Fitting an antibody to a YqzH-like protein

How do you cover a protein surface that is partly greasy and partly charged? Our target, a YqzH-like protein from Bacillaceae, presents a mostly helical site where aromatic rings lie beside carboxylates and amides. Burying the rings is favorable, but taking water away from their polar neighbors has a cost, and a binder must balance the two.

Here is the target: MERNLVKKMIRNCFVQYQHNVESVPLSEEEYEKMAEEVSKVVAQDPASDVFDVVNDVVYEYLSKW

And here is the antibody Fv we start from: VH: EVQLQQSGADLVKPGASVKLSCTASGFTSTNYYIHWVKQRPEQGLEWIGRIHLEFIHIKYDPKFQGKATITTDTSSNTAYLQLSSLTSEDTAVYYCASYGFGELFAFGYWGQGTSVTVSS VL: DIQMTQSPASLSASVGETVTITCRASGNIKNRLAWYQQKQGKSPQLLVYSASRLADGVPSRFSGSGSGTQYSLKINSLQPEDFGSYYCQHSYASPLTFGGGTKLEIK

The predicted pose of the binder on its target:
């Protein structure tokens, strides 16, 4: 799975909750860390749906704030 | 204001197919899902599946694979639900739904529902 | 797949009473639970998301609680307009599933 595609999915997931904002509210380091977590989960479970994994990772970030 | 407008009611014969539509307005981009939900009076609500309008990524509940086909026309912000080989078990109201803004993964927007009646 | 067990299936209560509806998930859903109200002949409407967060415009007499596998919707000071059906739904994993519903009838 390409890292840039995963990053795009993460950005789009964040934008979904901020209707008028196109920017991701993450530092580049946080963003890379989230992309790495998504890739790790998908690698560990090939049956997983990458969109569900992205939603999960973004949910965990947002729900702590 | 986000609105989901669904196609009108259908009365159809067993063995036929039907194609339902859900047209979204008020979104500022294609970055959203349309989900489909079935409601039979005695069976409650059942999630059929979803489509992401930008990525064209589709997920089904396995129970509906082979019965339901979700497609989209991104240029018109429309999602479709096709039901094949109709039986009396397919008689239901079908809703489309999408996530609300700021409402983490919960259906804040619902279409008005489309009634499908499979005649005996 | 995660199954949602909702109880009770039906409930009668008087205006002014407090009622509680419960949902049990067959696995940990990490608070990814929504509650919907559906009035006869209408689409469902979101009441609660993330187990305990009220949707915009929902009266404060509604509250959600719970964690892990056990969740509740509480309606304080029941009003006539609260009559209808209530559903829980998890969004933790595909497929998304709903509870069987609770029909609330006002005496």
């Amino acid at each position: 799975m390409e890292r840039n595609l995963v990053k795009k999915m993460i950005r789009n997931c964040f934008v979904q909750y901020q209707h008028n904002v196109e920017s991701v509210p993450l530092s580049e380091e946080e963003y890379e860390k989230m992309a790495e977590e998504v890739s790790k989960v998908v690698a560990q479970d090939p049956a997983s749906d990458v969109f569900d994994v992205v939603n999960d990772v973004v949910y965990e970030y947002l729900s702590k704030w | 204001e986000v609105q989901l407008q669904q196609s009108g009611a259908d009365l159809v014969k067993p063995g036929a197919s039907v194609k339902l539509s859900c047209t979204a307005s008020g979104f500022t981009s294609t970055n959203y899902y349309i989900h489909w939900v079935k409601q039979r009076p005695e069976q409650g609500l059942e999630w059929i599946g979803r489509i992401h309008l930008e990525f064209i990524h589709i997920k089904y509940d396995p129970k509906f694979q082979g019965k339901a086909t979700i497609t989209t026309d991104t240029s018109s912000n429309t999602a479709y639900l096709q039901l094949s080989s109709l039986t009396s078990e397919d008689t239901a109201v079908y809703y489309c739904a999408s996530y609300g803004f700021g409402e983490l993964f919960a259906f804040g927007y619902w279409g008005q529902g489309t009634s499908v009646t499979v005649s005996s | 797949d995660i199954q949602m067990t909702q109880s009770p299936a039906s409930l009668s209560a008087s205006v002014g009473e407090t009622v509680t509806i419960t949902c049990r998930a067959s696995g940990n859903i990490k608070n990814r639970l929504a509650w919907y109200q559906q009035k006869q002949g209408k689409s469902p409407q979101l009441l609660v998301y993330s187990a305990s967060r009220l949707a915009d415009g929902v009266p404060s007499r509604f509250s959600g609680s719970g964690s892990g596998t056990q969740y509740s919707l509480k309606i304080n000071s029941l009003q006539p307009e609260d009559f209808g059906s209530y559903y829980c739904q998890h969004s933790y994993a595909s497929p998304l599933t709903f509870g069987g519903g609770t029909k609330l009838e006002i005496k």

Numbering runs sequentially along each chain, and antibody residues carry the label VH or VL. Every structure and every verdict on binding here comes from computation, with no experiment behind it. Each design is built on the best one so far, the template, and compared with it.

At the outset, CDR-H2 faces the target's K8, M9, N12, D49, F51 and D52. CDR-H3 lies against the target's Y17 and Y59, and the light chain reaches its D52, D56, Y59 and E60.

We begin with VH F101Y, in CDR-H3, and the prediction is about level. The phenylalanine rests against the target's H19, and tyrosine keeps that contact while extending to Q18. Nearby, the backbone of VH G102 gains a hydrogen bond to the backbone of target Y17, but VH K59 stops packing against target D49. The hydroxyl seems tolerated without adding anything overall, so we keep the starting template.

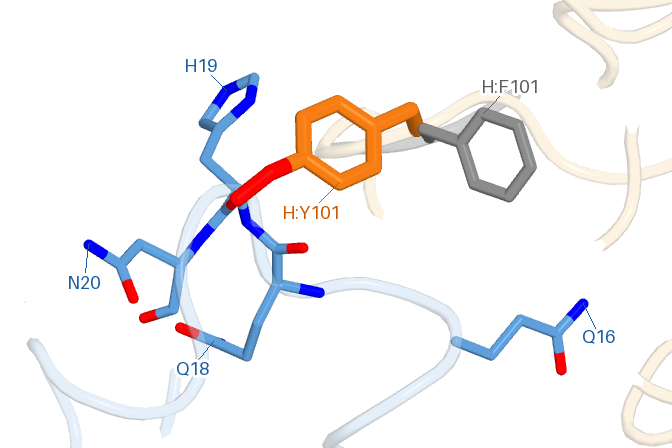
VH F101Y beside the target's Q16, Q18, H19 and N20, with the old side chain gray, the new one orange and target residues blue. Throughout, dashed lines are the polar contacts of just the one model drawn; the description keeps to bonds found in a majority of the models.

Now take VH E103L together with VL R32N. Predicted binding is essentially unchanged. VH 103, in CDR-H3, only grazes target Y17 as either residue. VL R32, in CDR-L1, packs against the target's D56 and Y59 and forms salt bridges with D56 and E60. Asparagine gives up those bridges but stays against Y59, hydrogen bonding to it through its backbone. Meanwhile VL K30 picks up target E60 and Y59, and the backbone of VL S94 bonds to target D52. These new contacts may make up for the arginine. The template stays.

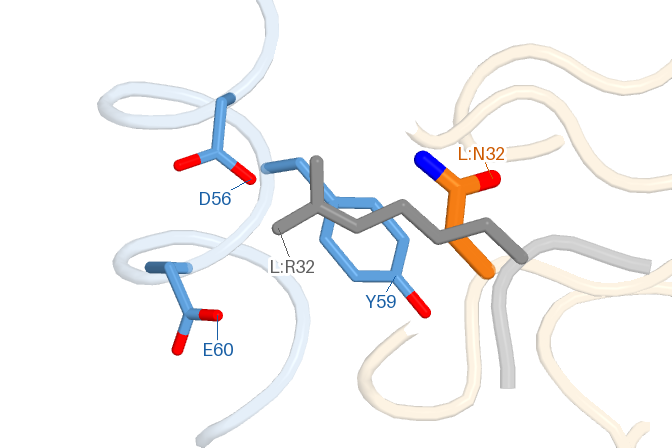
VL R32N with the target's D56, Y59 and E60.

With VL N31W and VL S94Q, the design comes out behind in the prediction. In the template, the backbone of VL N31 hydrogen bonds to target Y59, and VL S94, in CDR-L3, hydrogen bonds to target D52. The mutant cannot be placed reliably, so we have no new contacts to read. Both replacements are larger and might crowd these polar contacts, but we cannot say which is responsible. Neither is kept.

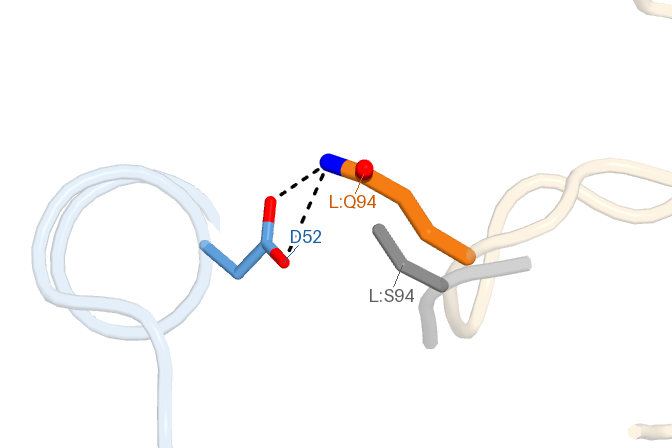
VL S94Q and the target's D52.

What about VL R32F on its own? It is far less likely to bind, by the model, and no dependable arrangement of the complex emerges. Phenylalanine cannot form the arginine's salt bridges to target D56 and E60. Yet the asparagine design lost those too and held level, so charge is probably only part of the story. A plausible reading is that a small polar group is acceptable beside these carboxylates, while a bulky nonpolar ring is not. The arginine remains.

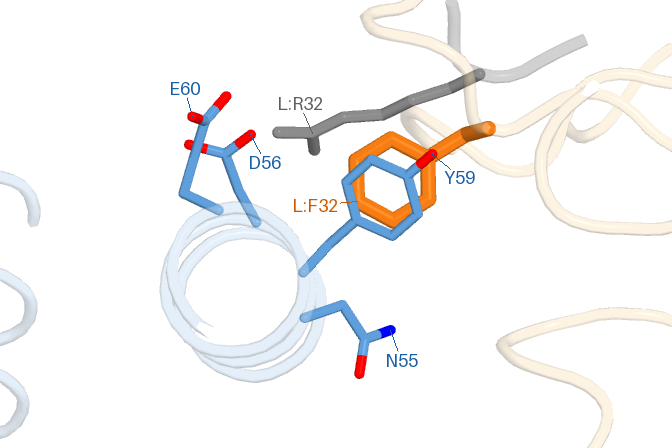
VL R32F among the target's N55, D56, Y59 and E60.

Next we pair VH Y33F with VL A93N, and the modelled interface improves greatly. The tyrosine, in CDR-H1, only brushes the target's Q16, F51 and N55, whereas phenylalanine packs against F51. In CDR-L3, the alanine has no consistent partner, while asparagine lies against target D52. The backbone of neighboring VL S94 also gains a hydrogen bond to that aspartate. Shedding the hydroxyl may let one ring settle against another, and an amide is a reasonable neighbor for a carboxylate, but we cannot divide the credit. Both mutations enter the template.

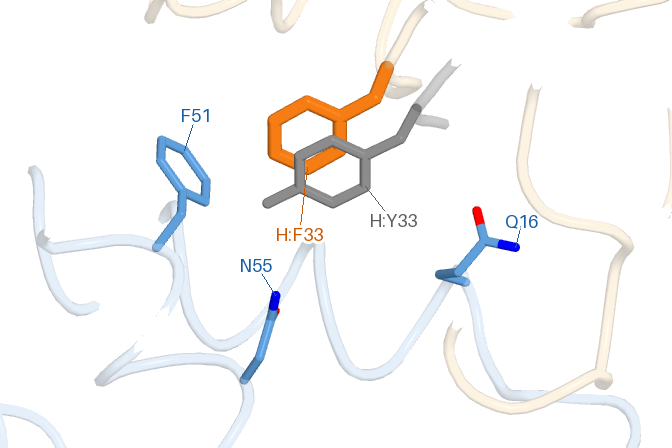
VH Y33F near the target's Q16, F51 and N55.

Staying in CDR-H1, VH N31Y leaves the prediction about where it was. Asparagine sits against target N12 and hydrogen bonds to its backbone. Tyrosine trades that bond for broader packing over N12 and V15. Elsewhere, VH H52 bonds to target N12 and VH Y99 meets target Y17, while VH K59 and VL R32 lose their packing on target D49 and D56, respectively. Gains and losses appear to cancel, and we keep the asparagine.

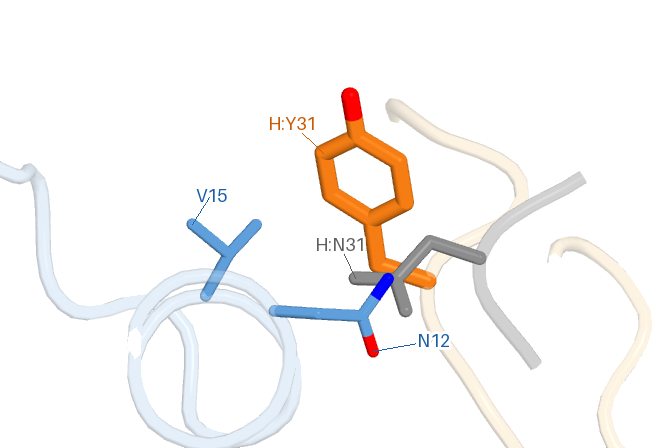
VH N31Y alongside the target's N12 and V15.

The mutation VH K59H, in CDR-H2, is predicted to improve binding. In the current template the lysine packs against target D49, without the salt bridge it had at the start. Histidine packs against the same residue, and across the interface VL S50 loses its hydrogen bond to target Y59. These contacts do not explain the gain, though a compact polar ring might be easier to hold in place than a flexible lysine. The histidine joins the template.

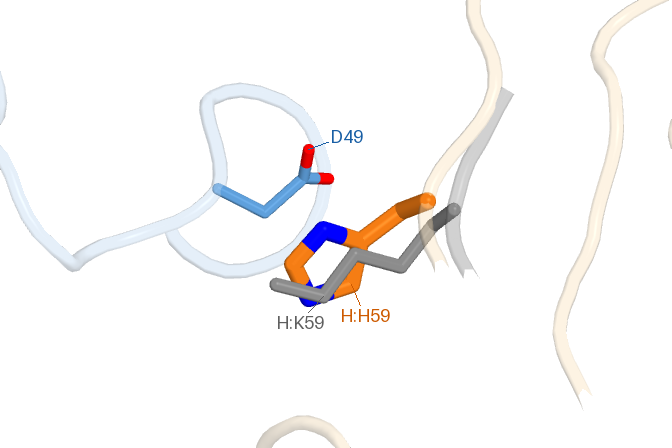
VH K59H next to the target's D49.

In the same loop, VH F55Y makes the design less likely to bind, by the model. The phenylalanine nestles among the target's L5, K8, M9, N12 and F51. Tyrosine holds on to L5, M9 and F51 and hydrogen bonds to N12, but no longer packs against K8 or N12. Presumably the hydroxyl shifts the ring in this largely hydrophobic patch, and the new bond does not repay the lost packing. Phenylalanine stays.

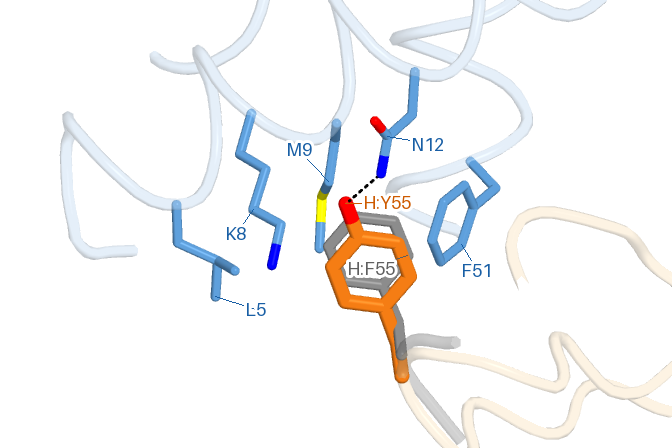
VH F55Y with the target's L5, K8, M9, N12 and F51.

Then comes VH R50I, also in CDR-H2, and the modelled interface deteriorates sharply. The arginine forms salt bridges with the target's D49 and D52. With isoleucine, the complex has no trustworthy placement. A short hydrocarbon offers those carboxylates neither charge nor hydrogen bonds, which is the likely trouble, and the mutation is dropped.

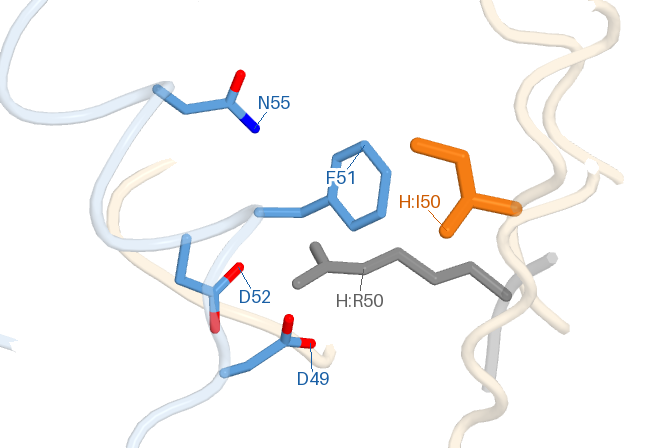
VH R50I and the target's D49, F51, D52 and N55.

On the light chain, VL S94D comes out far behind in the prediction. Serine hydrogen bonds to target D52 through both its hydroxyl and its backbone. The mutant again gives no reliable complex to inspect, but aspartate would put a negative charge beside D52, with target D49 close by, so repulsion is a reasonable inference. The earlier design with glutamine here also lost ground, consistent with a preference for a small hydrogen bond donor. We keep the serine.

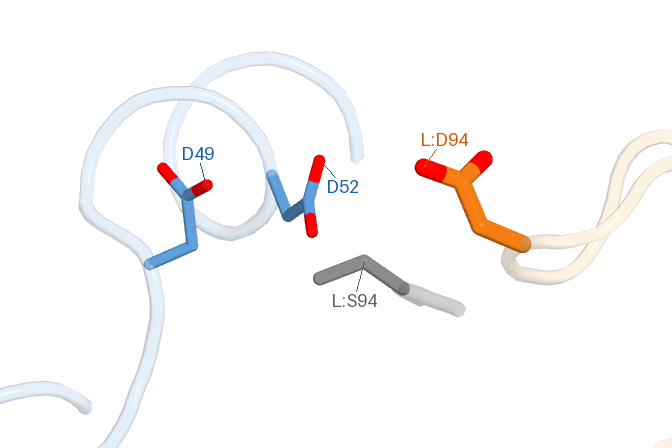
VL S94D near the target's D49 and D52.

Combining VH F33S with VH G100Y is predicted to impair binding. Serine loses the ring's packing against target F51 and finds no lasting substitute. In CDR-H3, the glycine only skims target Q16 and Y17, and the tyrosine replacing it bonds to Q16 through its backbone. The lost aromatic contact could account for the decline, but so could strain from replacing a loop glycine. Neither mutation goes forward.

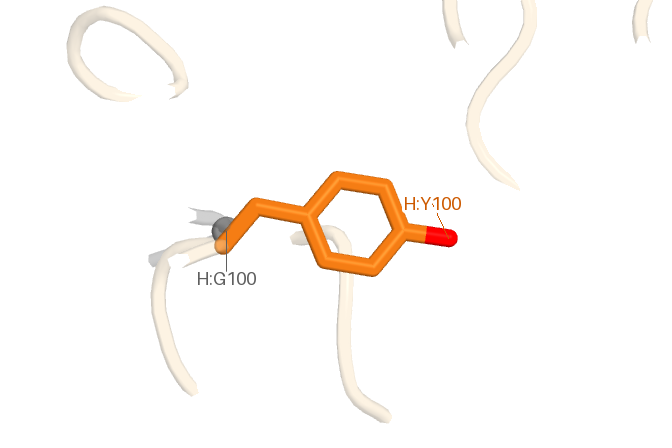
VH G100Y, with no target residue near enough to be drawn.

For VH Y99F, in CDR-H3, the modelled interface neither improves nor deteriorates appreciably. Tyrosine packs against target Y17, while phenylalanine makes only glancing contact with Q16 and Y17. Neither the hydroxyl nor the closer packing seems to count for much, and the template is unchanged.

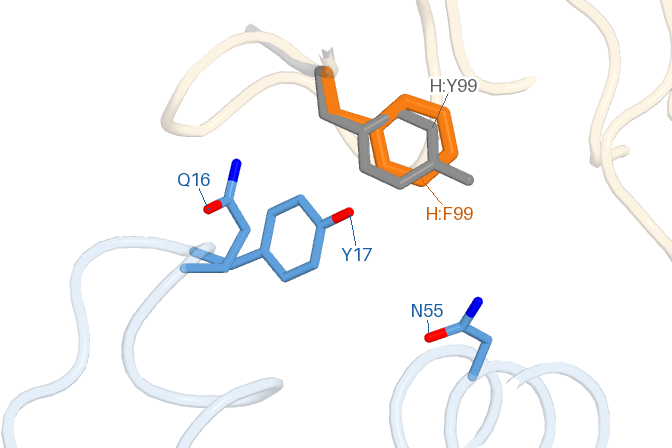
VH Y99F beside the target's Q16, Y17 and N55.

Returning to an earlier position, VH F101L is about as likely to bind as the template, by the model. The phenylalanine now lies against target Q16, and leucine meets target H19 instead. Phenylalanine, tyrosine and leucine have all fared alike, suggesting an accommodating edge of the site. We stay with phenylalanine.

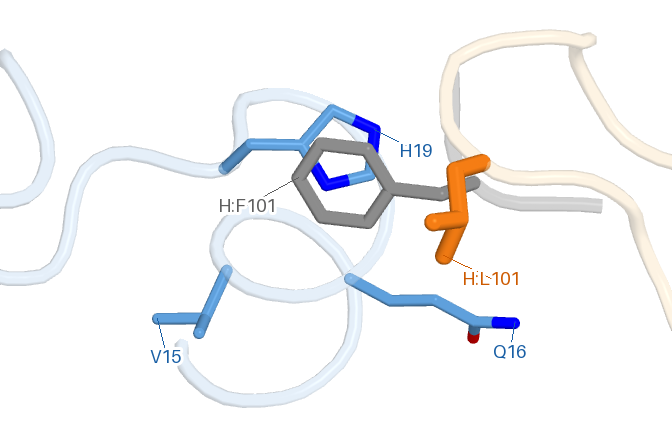
VH F101L with the target's V15, Q16 and H19.

Now consider VH R50Q with VH Y99M. The pair is predicted to impair binding severely. Glutamine loses the salt bridges to target D49 and D52 and makes no stable contact of its own. Methionine preserves the tyrosine's packing on target Y17, and VL S50 regains its hydrogen bond to target Y59. Given the isoleucine result, the missing arginine is the likelier cause, although methionine is not tested alone. Both are set aside.

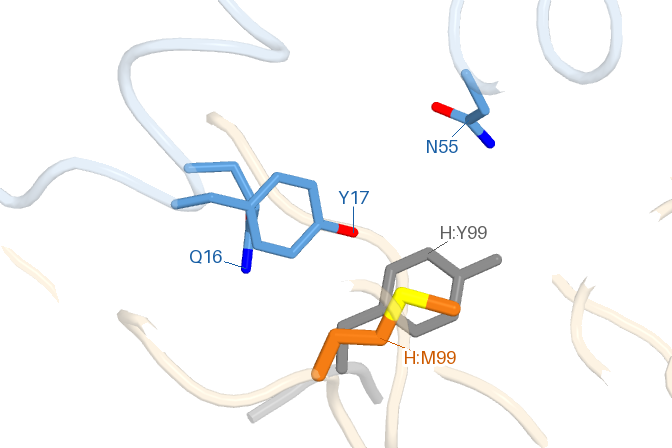
VH Y99M near the target's Q16, Y17 and N55.

At VH G102S, in CDR-H3, the prediction holds steady. Glycine lightly touches the target's Q16, Y17 and Q18, and serine just reaches Y17. The bond from VL S50 to target Y59 returns here too, with no evident benefit. There appears to be room for a small side chain but little for it to do, so glycine stays.

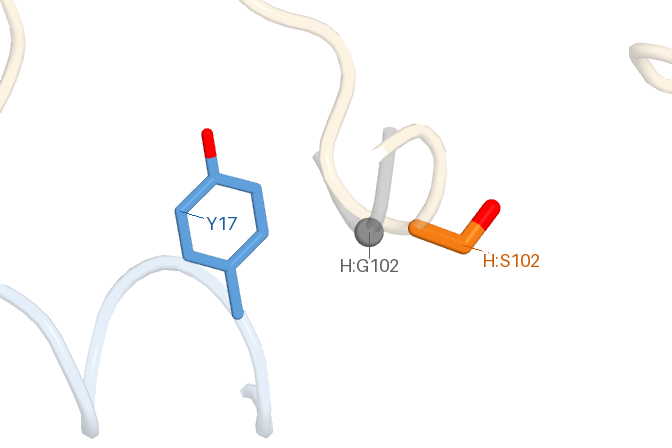
VH G102S and the target's Y17.

With VH R50L and VL N93V, the design falls far behind in the prediction. Leucine has no steady target partner in place of the arginine's bridges to D49 and D52. Valine packs against target D52, which the asparagine only grazes in this template, though it cannot hydrogen bond through its side chain. Its own effect is unresolved. Still, isoleucine, glutamine and leucine at VH 50 all accompany large losses, pointing to a need for a long, positively charged side chain. The template stands.

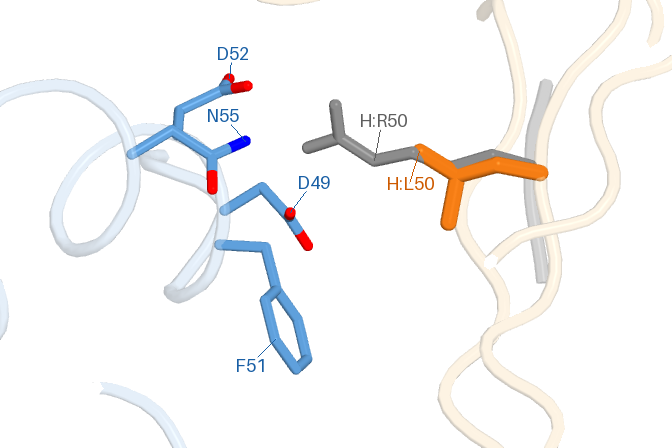
VH R50L facing the target's D49, F51, D52 and N55.

The best design overall therefore carries VH Y33F, VH K59H and VL A93N. It is far more likely to bind than the start, by the model, although its predicted interface is only moderately confident.

Its sequence is: VH: EVQLQQSGADLVKPGASVKLSCTASGFTSTNYFIHWVKQRPEQGLEWIGRIHLEFIHIHYDPKFQGKATITTDTSSNTAYLQLSSLTSEDTAVYYCASYGFGELFAFGYWGQGTSVTVSS VL: DIQMTQSPASLSASVGETVTITCRASGNIKNRLAWYQQKQGKSPQLLVYSASRLADGVPSRFSGSGSGTQYSLKINSLQPEDFGSYYCQHSYNSPLTFGGGTKLEIK

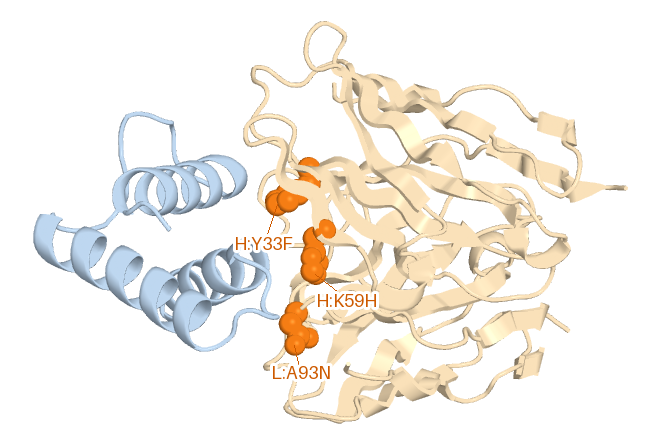
The final complex, with the target pale blue, the antibody pale orange and side chains that differ from the start shown as orange spheres.

So what does this target want? At its D49 and D52, the predictions favor arginine at VH 50, serine at VL 94 and histidine at VH 59. Around target F51 they favor plain aromatic rings: phenylalanine at VH 55, and phenylalanine at VH 33, whose gain comes jointly with asparagine at VL 93. Near target D56 and E60, they favor a polar residue at VL 32, either arginine or, in one paired design, asparagine. VH L104 and F105 cover target Y17 and Y59, and VH E54 pairs with target K8, though these positions are untested. VH 31, 99 and 101 through 103 look more forgiving. The predictions argue against removing the charge at VH 50, placing an acid at VL 94, putting a nonpolar ring at VL 32, or adding a hydroxyl to the ring at VH 55.